# Reading an antibody interface with PurS

The target is bacterial PurS, a subunit of phosphoribosylformylglycinamidine synthase. All structures and outcomes here are computed, with no experimental confirmation.

Target sequence: MKVRVHVQRRPGIADPEGSTTAQALRSLGFDGVQEVSIGRAIDVEVATDDAGSALDQVEAMCKQLLTNPVLEDFDLEVLA

Starting antibody Fv, with heavy (HC) and light (LC) variable domains: VH: EVQLVESGGGLVQPGGSLRLSCAASGYTSSSPYMNWVRQAPGKGLEWMGWIDAYNGETIYADSVKGRFTFSLDTSKSTAYLQMNSLRAEDTAVYYCARSYGRSALHYWGQGTLVTVSS VL: DIQMTQSPSSLSASVGDRVTITCKASQNIYNRLAWYQQKPGKAPKALIYSASILQSGVPYRFSGSGSGTDFTLTISSLQPEDFATYYCQQYSSDPYTFGQGTKVEIK

The predicted pose of the binder on its target:
């Protein structure tokens, strides 16, 4: 089973990469750019047919390794 | 399939106590975020807080802080809501809802009714 | 606390109609917005999270858009099973808060 982890910074945490990217885009003439937010997607394949088991295992992986709980949030998507 | 079943609702007098259970199935690990949400009859939804099974951390909404306590028994895949000093305004259907981290409420139980009246 | 305001409070529509429900947050919630469907006497069901990601098993006629403070749930072609109350919810800041709901009824 394949689970996608959507990782993004926690609300209120500075996103310097996003802010710098937005400024750079405006400098290139994309004046309508209001905000850039940069996150990542991590696709994890788990050897189970049970979505609940897959989600539980991947949540544990996020808490222990895949994300920084001080700076980041995550959410999970079961892929087909 | 993730399934949540609440139980323990019923009629209780003001000032009384009640413990709700939320039994999880479909292989819920020792690391769930379990949320509690209530809905007064004919009203909208009110988030009450969550418990993180990984570290026991809790957050409570102000409306229930100090009166309600969340707990987990991971060996039974069961979350508990201990309600003390109940008031008439606590009358509601109580739902447990699972999130994955600080995220949306992906799976909901069917709810259990708590009625607080004399 | 972040206030969530839905519009409209209710609407009547026919099967096959395109339905749009809006949700406005009192402050920036980024993309931390979910949509739930609730039928009478039933628990809410997750439809959309992170503003635009469809919950597994939800039909593709449901879609979400928006970021910051203004969000939209769209049902592209209303079906008989879609008559329900819809709630938005922010999970950007504690306490998580819901909109007051939008009831979708048969015309």
């Amino acid at each position: 089973m394949k689970v996608r982890v959507h990782v993004q910074r926690r609300p209120g945490i500075a996103d310097p990469e996003g802010s710098t990217t937005a400024q750079a885009l405006r400098s290139l003439g994309f004046d309508g750019v209001q905000e850039v937010s940069i996150g990542r997607a991590i696709d994890v394949e788990v050897a189970t047919d049970d979505a609940g088991s897959a989600l539980d295992q991947v949540e544990a992986m996020c808490k222990q390794l895949l994300t920084n709980p001080v700076l980041e949030d995550f959410d999970l998507e079961v892929l087909a | 399939e993730v399934q949540l079943v609440e139980s323990g609702g019923g009629l209780v007098q003001p000032g009384g106590s009640l413990r709700l259970s939320c039994a999880a199935s479909g292989y819920t690990s020792s690391s769930p975020y379990m949320n509690w949400v209530r809905q007064a009859p004919g009203k909208g939804l009110e988030w009450m807080g969550w418990i993180d099974a990984y570290n026991g951390e809790t957050i409570y909404a102000d409306s229930v802080k100090g009166r309600f306590t969340f707990s987990l028994d991971t060996s039974k895949s069961t979350a508990y809501l201990q309600m003390n000093s109940l008031r008439a305004e606590d009358t509601a259907v109580y739902y447990c809802a699972r999130s994955y981290g600080r995220s949306a409420l992906h799976y909901w139980g069917q709810g259990t009714l708590v009625t607080v009246s004399s | 606390d972040i206030q969530m305001t839905q519009s409209p409070s209710s609407l009547s529509a026919s099967v096959g109609d395109r339905v749009t429900i809006t949700c406005k947050a009192s402050q920036n919630i980024y993309n931390r917005l979910a949509w739930y469907q609730q039928k009478p006497g039933k628990a809410p069901k997750a439809l959309i999270y992170s503003a635009s990601i469809l919950q597994s098993g939800v039909p593709y006629r449901f879609s979400g858009s928006g970021s910051g403070t203004d969000f939209t749930l769209t049902i592209s072609s209303l079906q008989p099973e879609d008559f329900a109350t819809y709630y938005c919810q922010q999970y950007s800041s504690d306490p998580y808060t819901f909109g007051q709901g939008t009831k979708v009824e048969i015309k």

Numbering runs sequentially along each chain. The HC lies against a target helix, where HC Arg98 pairs with target Asp56 and Glu59, and HC Asp52 with target Lys63. Its CDR-H3 loop reaches across to the strand carrying target Asp73 to Leu76. The LC meets that strand and the target's Gln8 to Pro11. Each design is compared with the parent, the best design so far.

## LC R32F

Does LC R32F make the binder less sticky in the prediction? Yes, less sticky. In CDR-L1, Arg32 forms a salt bridge with target Asp73, hydrogen-bonds to the Arg9 backbone and rests against Gln8 and Pro11. Phenylalanine cannot supply those polar bonds, a plausible cause, though its placement is uncertain. The parent stays.

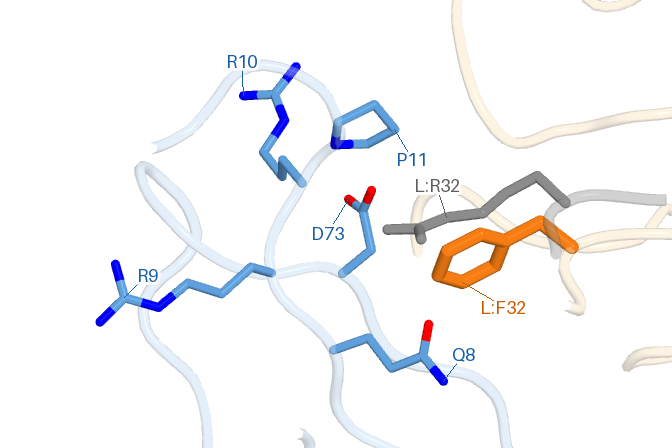
LC R32F near target Gln8, Arg9, Pro11 and Asp73, with the old side chain gray, the new one orange and target residues blue. Throughout, dashed lines are the polar contacts of just the one model drawn; the text goes by what most predictions agree on, which may be fewer bonds.

## HC S103G

How does HC S103G change predicted binding? It boosts binding. Ser103, in CDR-H3, leans on target Asp75, whereas glycine only grazes Phe74 and Asp75. Next door, HC Ala104 gains a backbone hydrogen bond to target Asp75, suggesting that glycine lets the loop settle against the strand. This design becomes the parent.

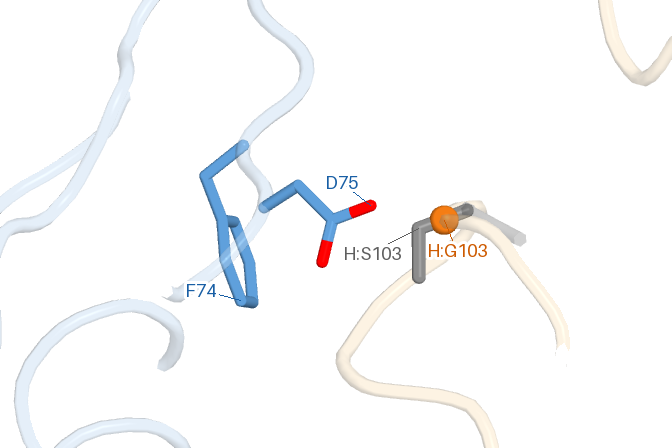
HC S103G beside target Phe74 and Asp75.

## LC D94S

Does LC D94S improve modelled recognition of the target? No, recognition worsens. Neither residue at this CDR-L3 position touches the target consistently. HC Ala104 loses its bond to target Asp75 and HC His106 its packing there, but the contacts do not explain why. Asp94 stays.

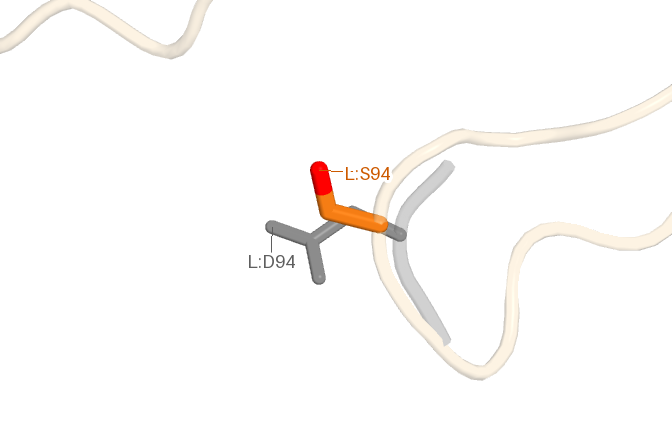
LC D94S, with no target residue close enough to draw.

## HC Y54S

With HC Y54S, is the binder predicted to be less sticky? No, it is about equally sticky. Tyr54, in CDR-H2, lies against target Lys63 and Gln64, while serine merely brushes Lys63. The ring apparently contributes little. The parent is unchanged.

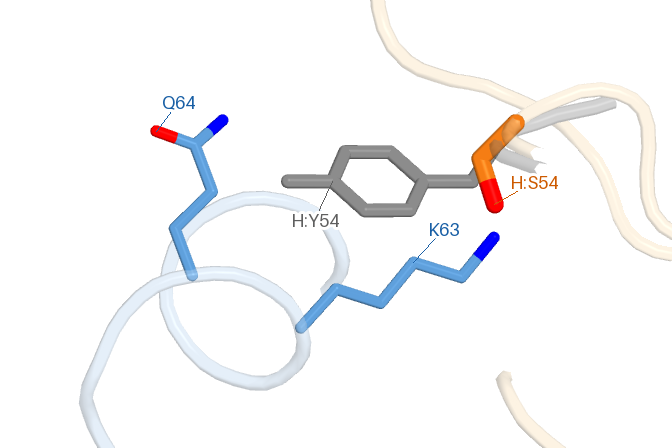
HC Y54S beside target Lys63 and Gln64.

## HC R98N and LC I53H

What do HC R98N and LC I53H do to computed binding? They erode it severely. Neutral asparagine cannot replace the salt bridges from CDR-H3 Arg98 to target Asp56 and Glu59. Histidine replaces the CDR-L2 isoleucine that sits against target His6 and Glu77. The model finds no reliable arrangement, and either mutation could be responsible. Both are dropped.

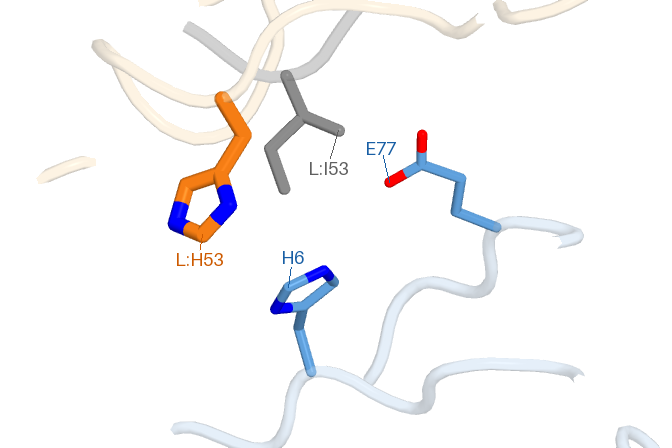
LC I53H beside target His6 and Glu77.

## LC R32E

Is LC R32E expected to improve recognition? No, recognition becomes far worse. Glutamate keeps the parent's hydrogen bond to target Gln8 but loses Arg9 and Pro11, and puts a negative charge beside Asp73. Repulsion probably replaces attraction, and several HC contacts disappear too. Arg32 stays.

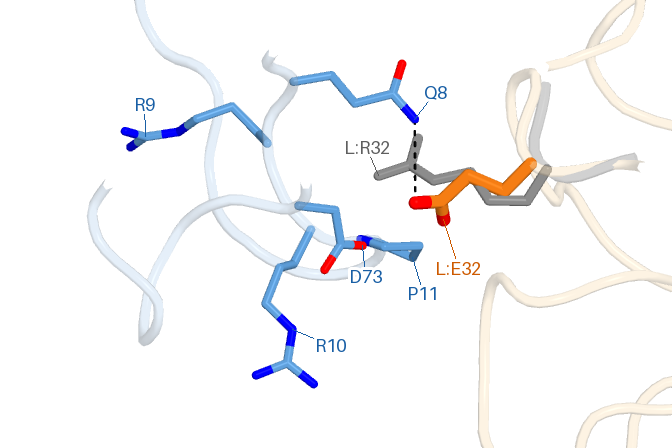
LC R32E near target Gln8, Arg9, Pro11 and Asp73.

## HC G26Y and HC G56D

Do HC G26Y and HC G56D make the modelled binder less sticky? No, it becomes stickier. Gly26, in CDR-H1, hardly reaches the target, while tyrosine rests on target Asp50 and Gly52 at the start of the helix. HC position 56, in CDR-H2, makes no lasting contact before or after. The added packing is a plausible explanation, but neither mutation is tested alone. Both enter the parent.

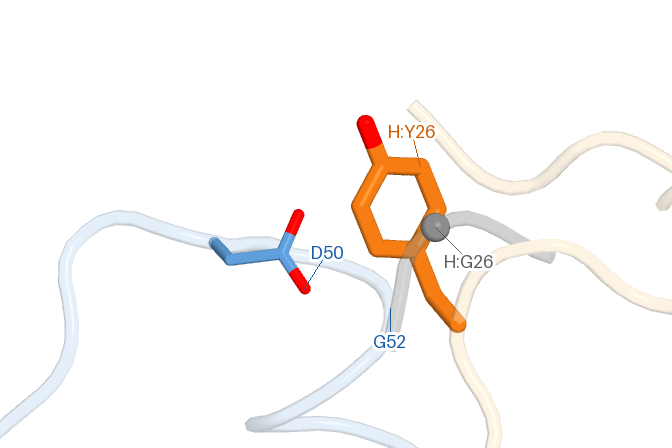
HC G26Y beside target Asp50 and Gly52.

## HC Y54S and LC Y49F

How do HC Y54S and LC Y49F affect predicted binding? They boost it. Ser54 again gives up packing on target Lys63 and Gln64. In the LC framework, Phe49 loses tyrosine's hydrogen bond to the target Leu76 backbone but lies along Asp75, Leu76 and Glu77. HC Tyr26 gains contact with target Asp56, while HC Arg102 loses its salt bridge to target Asp73.

Because Y54S alone was neutral in an earlier parent, the ring's broader fit is the likelier cause. Both mutations carry forward.

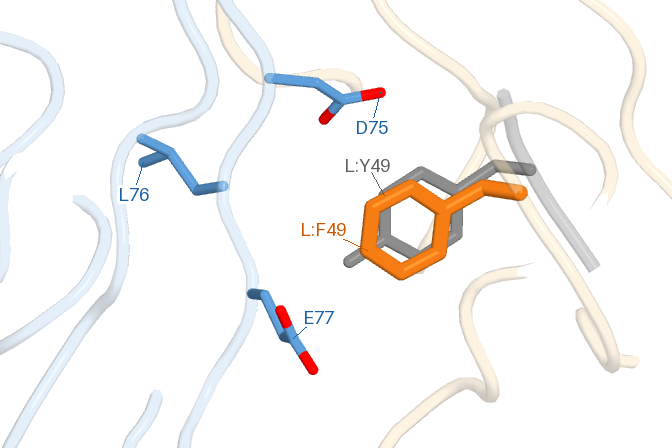
LC Y49F beside target Asp75, Leu76 and Glu77.

## HC Y100W and LC R32Y

Do HC Y100W and LC R32Y improve computed recognition? No, it worsens greatly. In CDR-H3, Trp100 keeps tyrosine's packing on target Leu55, Glu59 and Leu76, and adds a hydrogen bond to Asp56. LC Tyr32 trades the salt bridge to target Asp73 for a hydrogen bond and loses the Arg9 backbone. HC Ser31 and Tyr33 also let go of target Lys63. Losing arginine fits the earlier results, though tryptophan may contribute. Neither is kept.

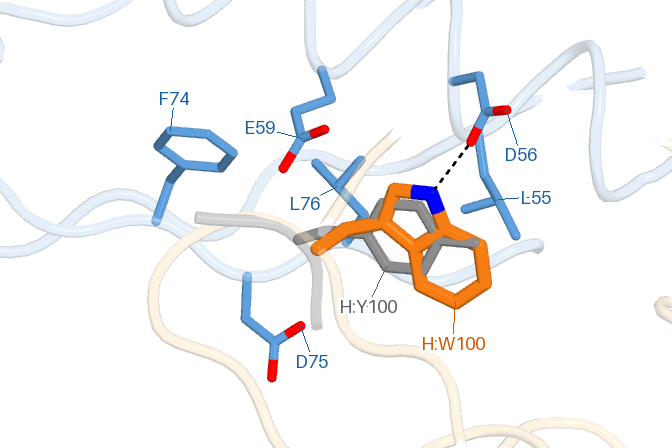
HC Y100W near target Leu55, Asp56, Glu59 and Leu76.

## HC G103N and LC N31Q

With HC G103N and LC N31Q, does predicted stickiness fall? Yes, sharply. Asn103 adds hydrogen bonds to target Asp75 and the Phe74 backbone, but HC Ala104 loses its own bond to Asp75. In CDR-L1, Gln31 preserves asparagine's bond to target Gln8, while LC Arg32 loses its bond there. Larger side chains may displace their neighbours, although the mutations cannot be judged separately. The parent stays.

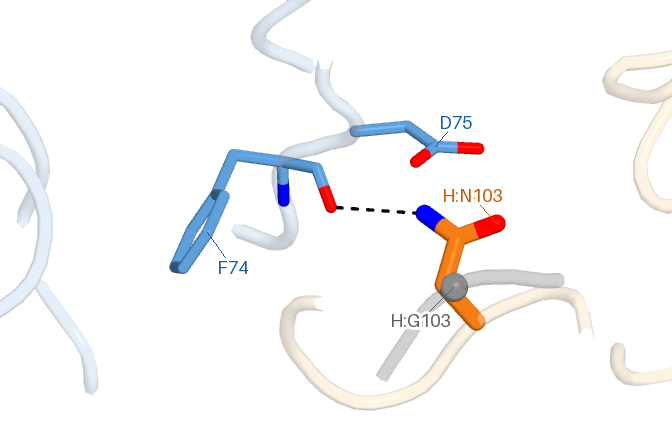
HC G103N beside target Phe74 and Asp75.

## HC G101R and LC F49L

What happens to modelled binding with HC G101R and LC F49L? It erodes badly. Gly101, in CDR-H3, bonds through its backbone to target Glu59, and arginine adds considerable bulk there. Leucine removes the LC ring lying along target Asp75 to Glu77. The complex is too uncertain to show new contacts or assign blame, and both are discarded.

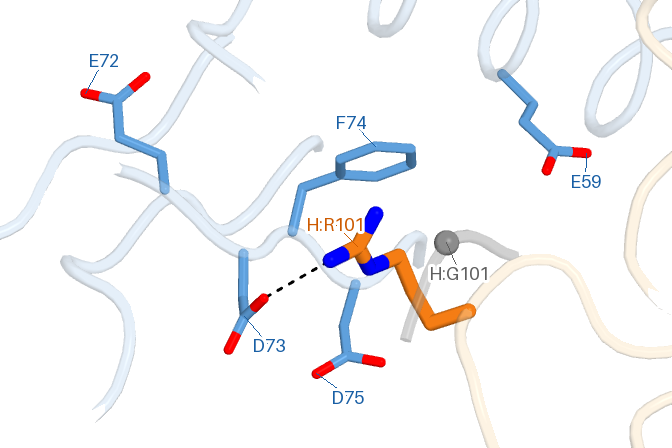
HC G101R near target Glu59 and Glu72 to Asp75.

## HC Y26W and HC A104E

Are HC Y26W and HC A104E predicted to improve recognition? No, it is much worse. Trp26 retains contact with target Asp56 but loses Gly52. Glu104 gives up alanine's backbone bond to target Asp75 and brings a like charge close to it, while HC His106 also loses its bond there. Repulsion is a reasonable suspect, though not isolated. Neither mutation is kept.

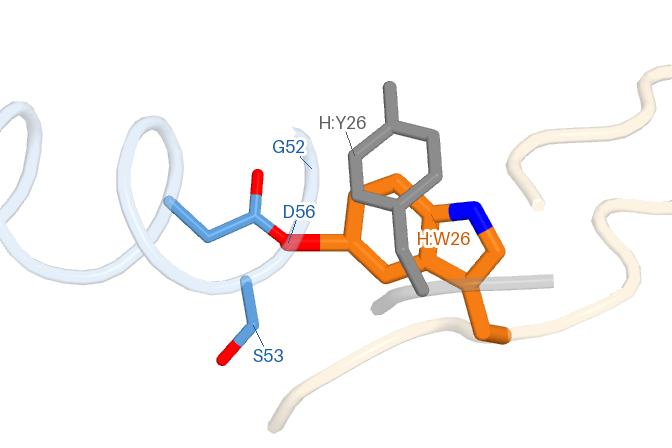
HC Y26W near target Gly52, Ser53 and Asp56.

## LC Y91A

Does LC Y91A reduce expected stickiness? No, it stays about the same. Tyr91, in CDR-L3, only skims target Asp75, so alanine probably has little to lose by making no lasting contact. HC Arg102 regains its salt bridge to target Asp73 without a net benefit. The parent keeps Tyr91.

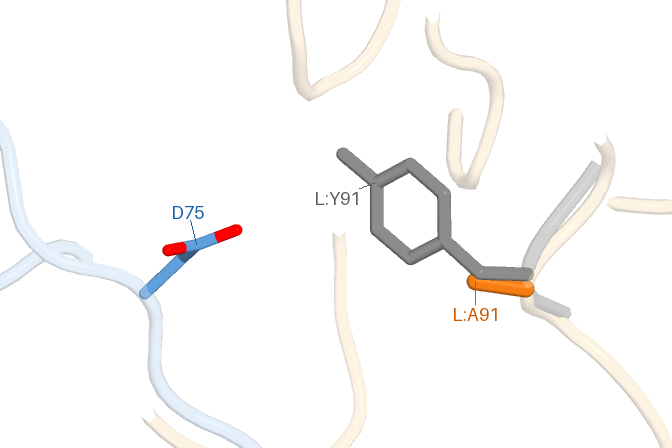
LC Y91A near target Asp75.

## HC S99E and LC R32T

How do HC S99E and LC R32T change computed binding? They erode it heavily. Ser99, in CDR-H3, sits at the edge of target Glu59, where another glutamate could be repelled. Threonine lacks the reach and charge that LC Arg32 uses to engage target Asp73. With no dependable model of the complex, both explanations remain tentative. The parent stays.

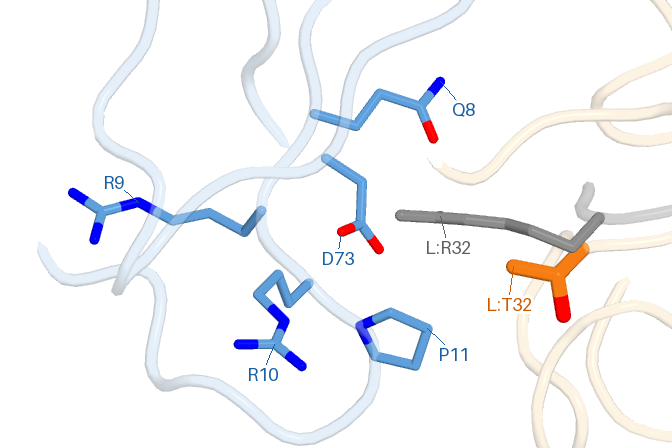
LC R32T near target Gln8, Arg9, Pro11 and Asp73.

## LC F49L

Does LC F49L alone improve predicted recognition? No, it worsens greatly. Where phenylalanine spans target Asp75 to Glu77, leucine just grazes Leu76. HC Ala104 and His106 lose their bonds to target Asp75, and new contacts elsewhere do not compensate. A flat ring seems to suit this strand in a way a branched side chain does not. This mutation could also account for the loss seen alongside HC G101R. Phe49 stays.

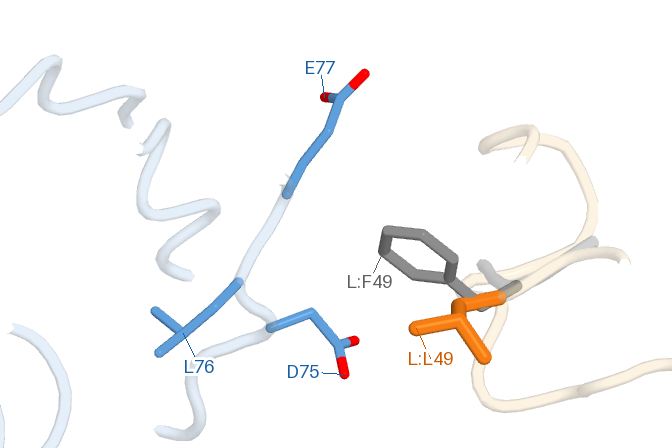
LC F49L beside target Asp75, Leu76 and Glu77.

## What PurS wants from a binder

The best design carries HC G26Y, Y54S, G56D and S103G with LC Y49F. It is predicted to bind far better than the start, with a confidently modelled interface.

Final sequences: VH: EVQLVESGGGLVQPGGSLRLSCAASYYTSSSPYMNWVRQAPGKGLEWMGWIDASNDETIYADSVKGRFTFSLDTSKSTAYLQMNSLRAEDTAVYYCARSYGRGALHYWGQGTLVTVSS VL: DIQMTQSPSSLSASVGDRVTITCKASQNIYNRLAWYQQKPGKAPKALIFSASILQSGVPYRFSGSGSGTDFTLTISSLQPEDFATYYCQQYSSDPYTFGQGTKVEIK

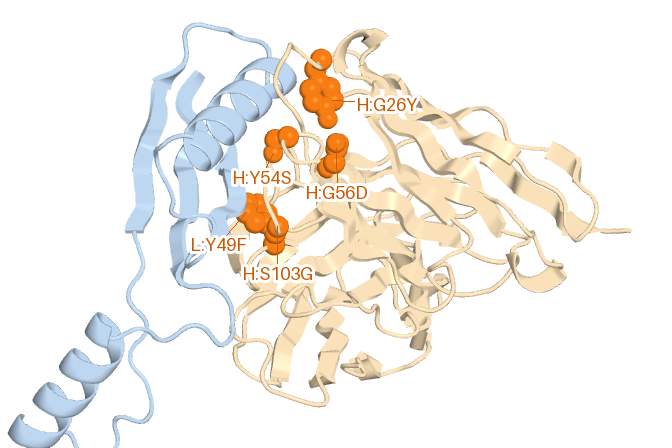
The final complex, with the target pale blue, the binder pale orange and side chains that differ from the start as orange spheres.

Along the target's strands, the predictions favor arginine at LC 32, reaching Asp73 and the Arg9 backbone, and an aromatic ring at LC 49, probably best as phenylalanine. They favor glycine at HC 103, with HC Ala104 and His106 bonded to target Asp75.

On the helix, the best design keeps HC Arg98 against target Asp56 and Glu59, HC Tyr100 over target Leu55, HC Gly101 bonded to target Glu59, and HC Asp52 paired with target Lys63. It adds HC Tyr26 near the helix start. These preferences are less certain, since none is tested alone.

The rings at HC 54 and LC 91 appear dispensable, yet LC Asp94 seems worth keeping despite making no steady contact. The predictions discourage replacing LC Arg32 or putting leucine at LC 49 and, more tentatively, crowding CDR-H3 or adding acidic side chains near target Glu59 and Asp75.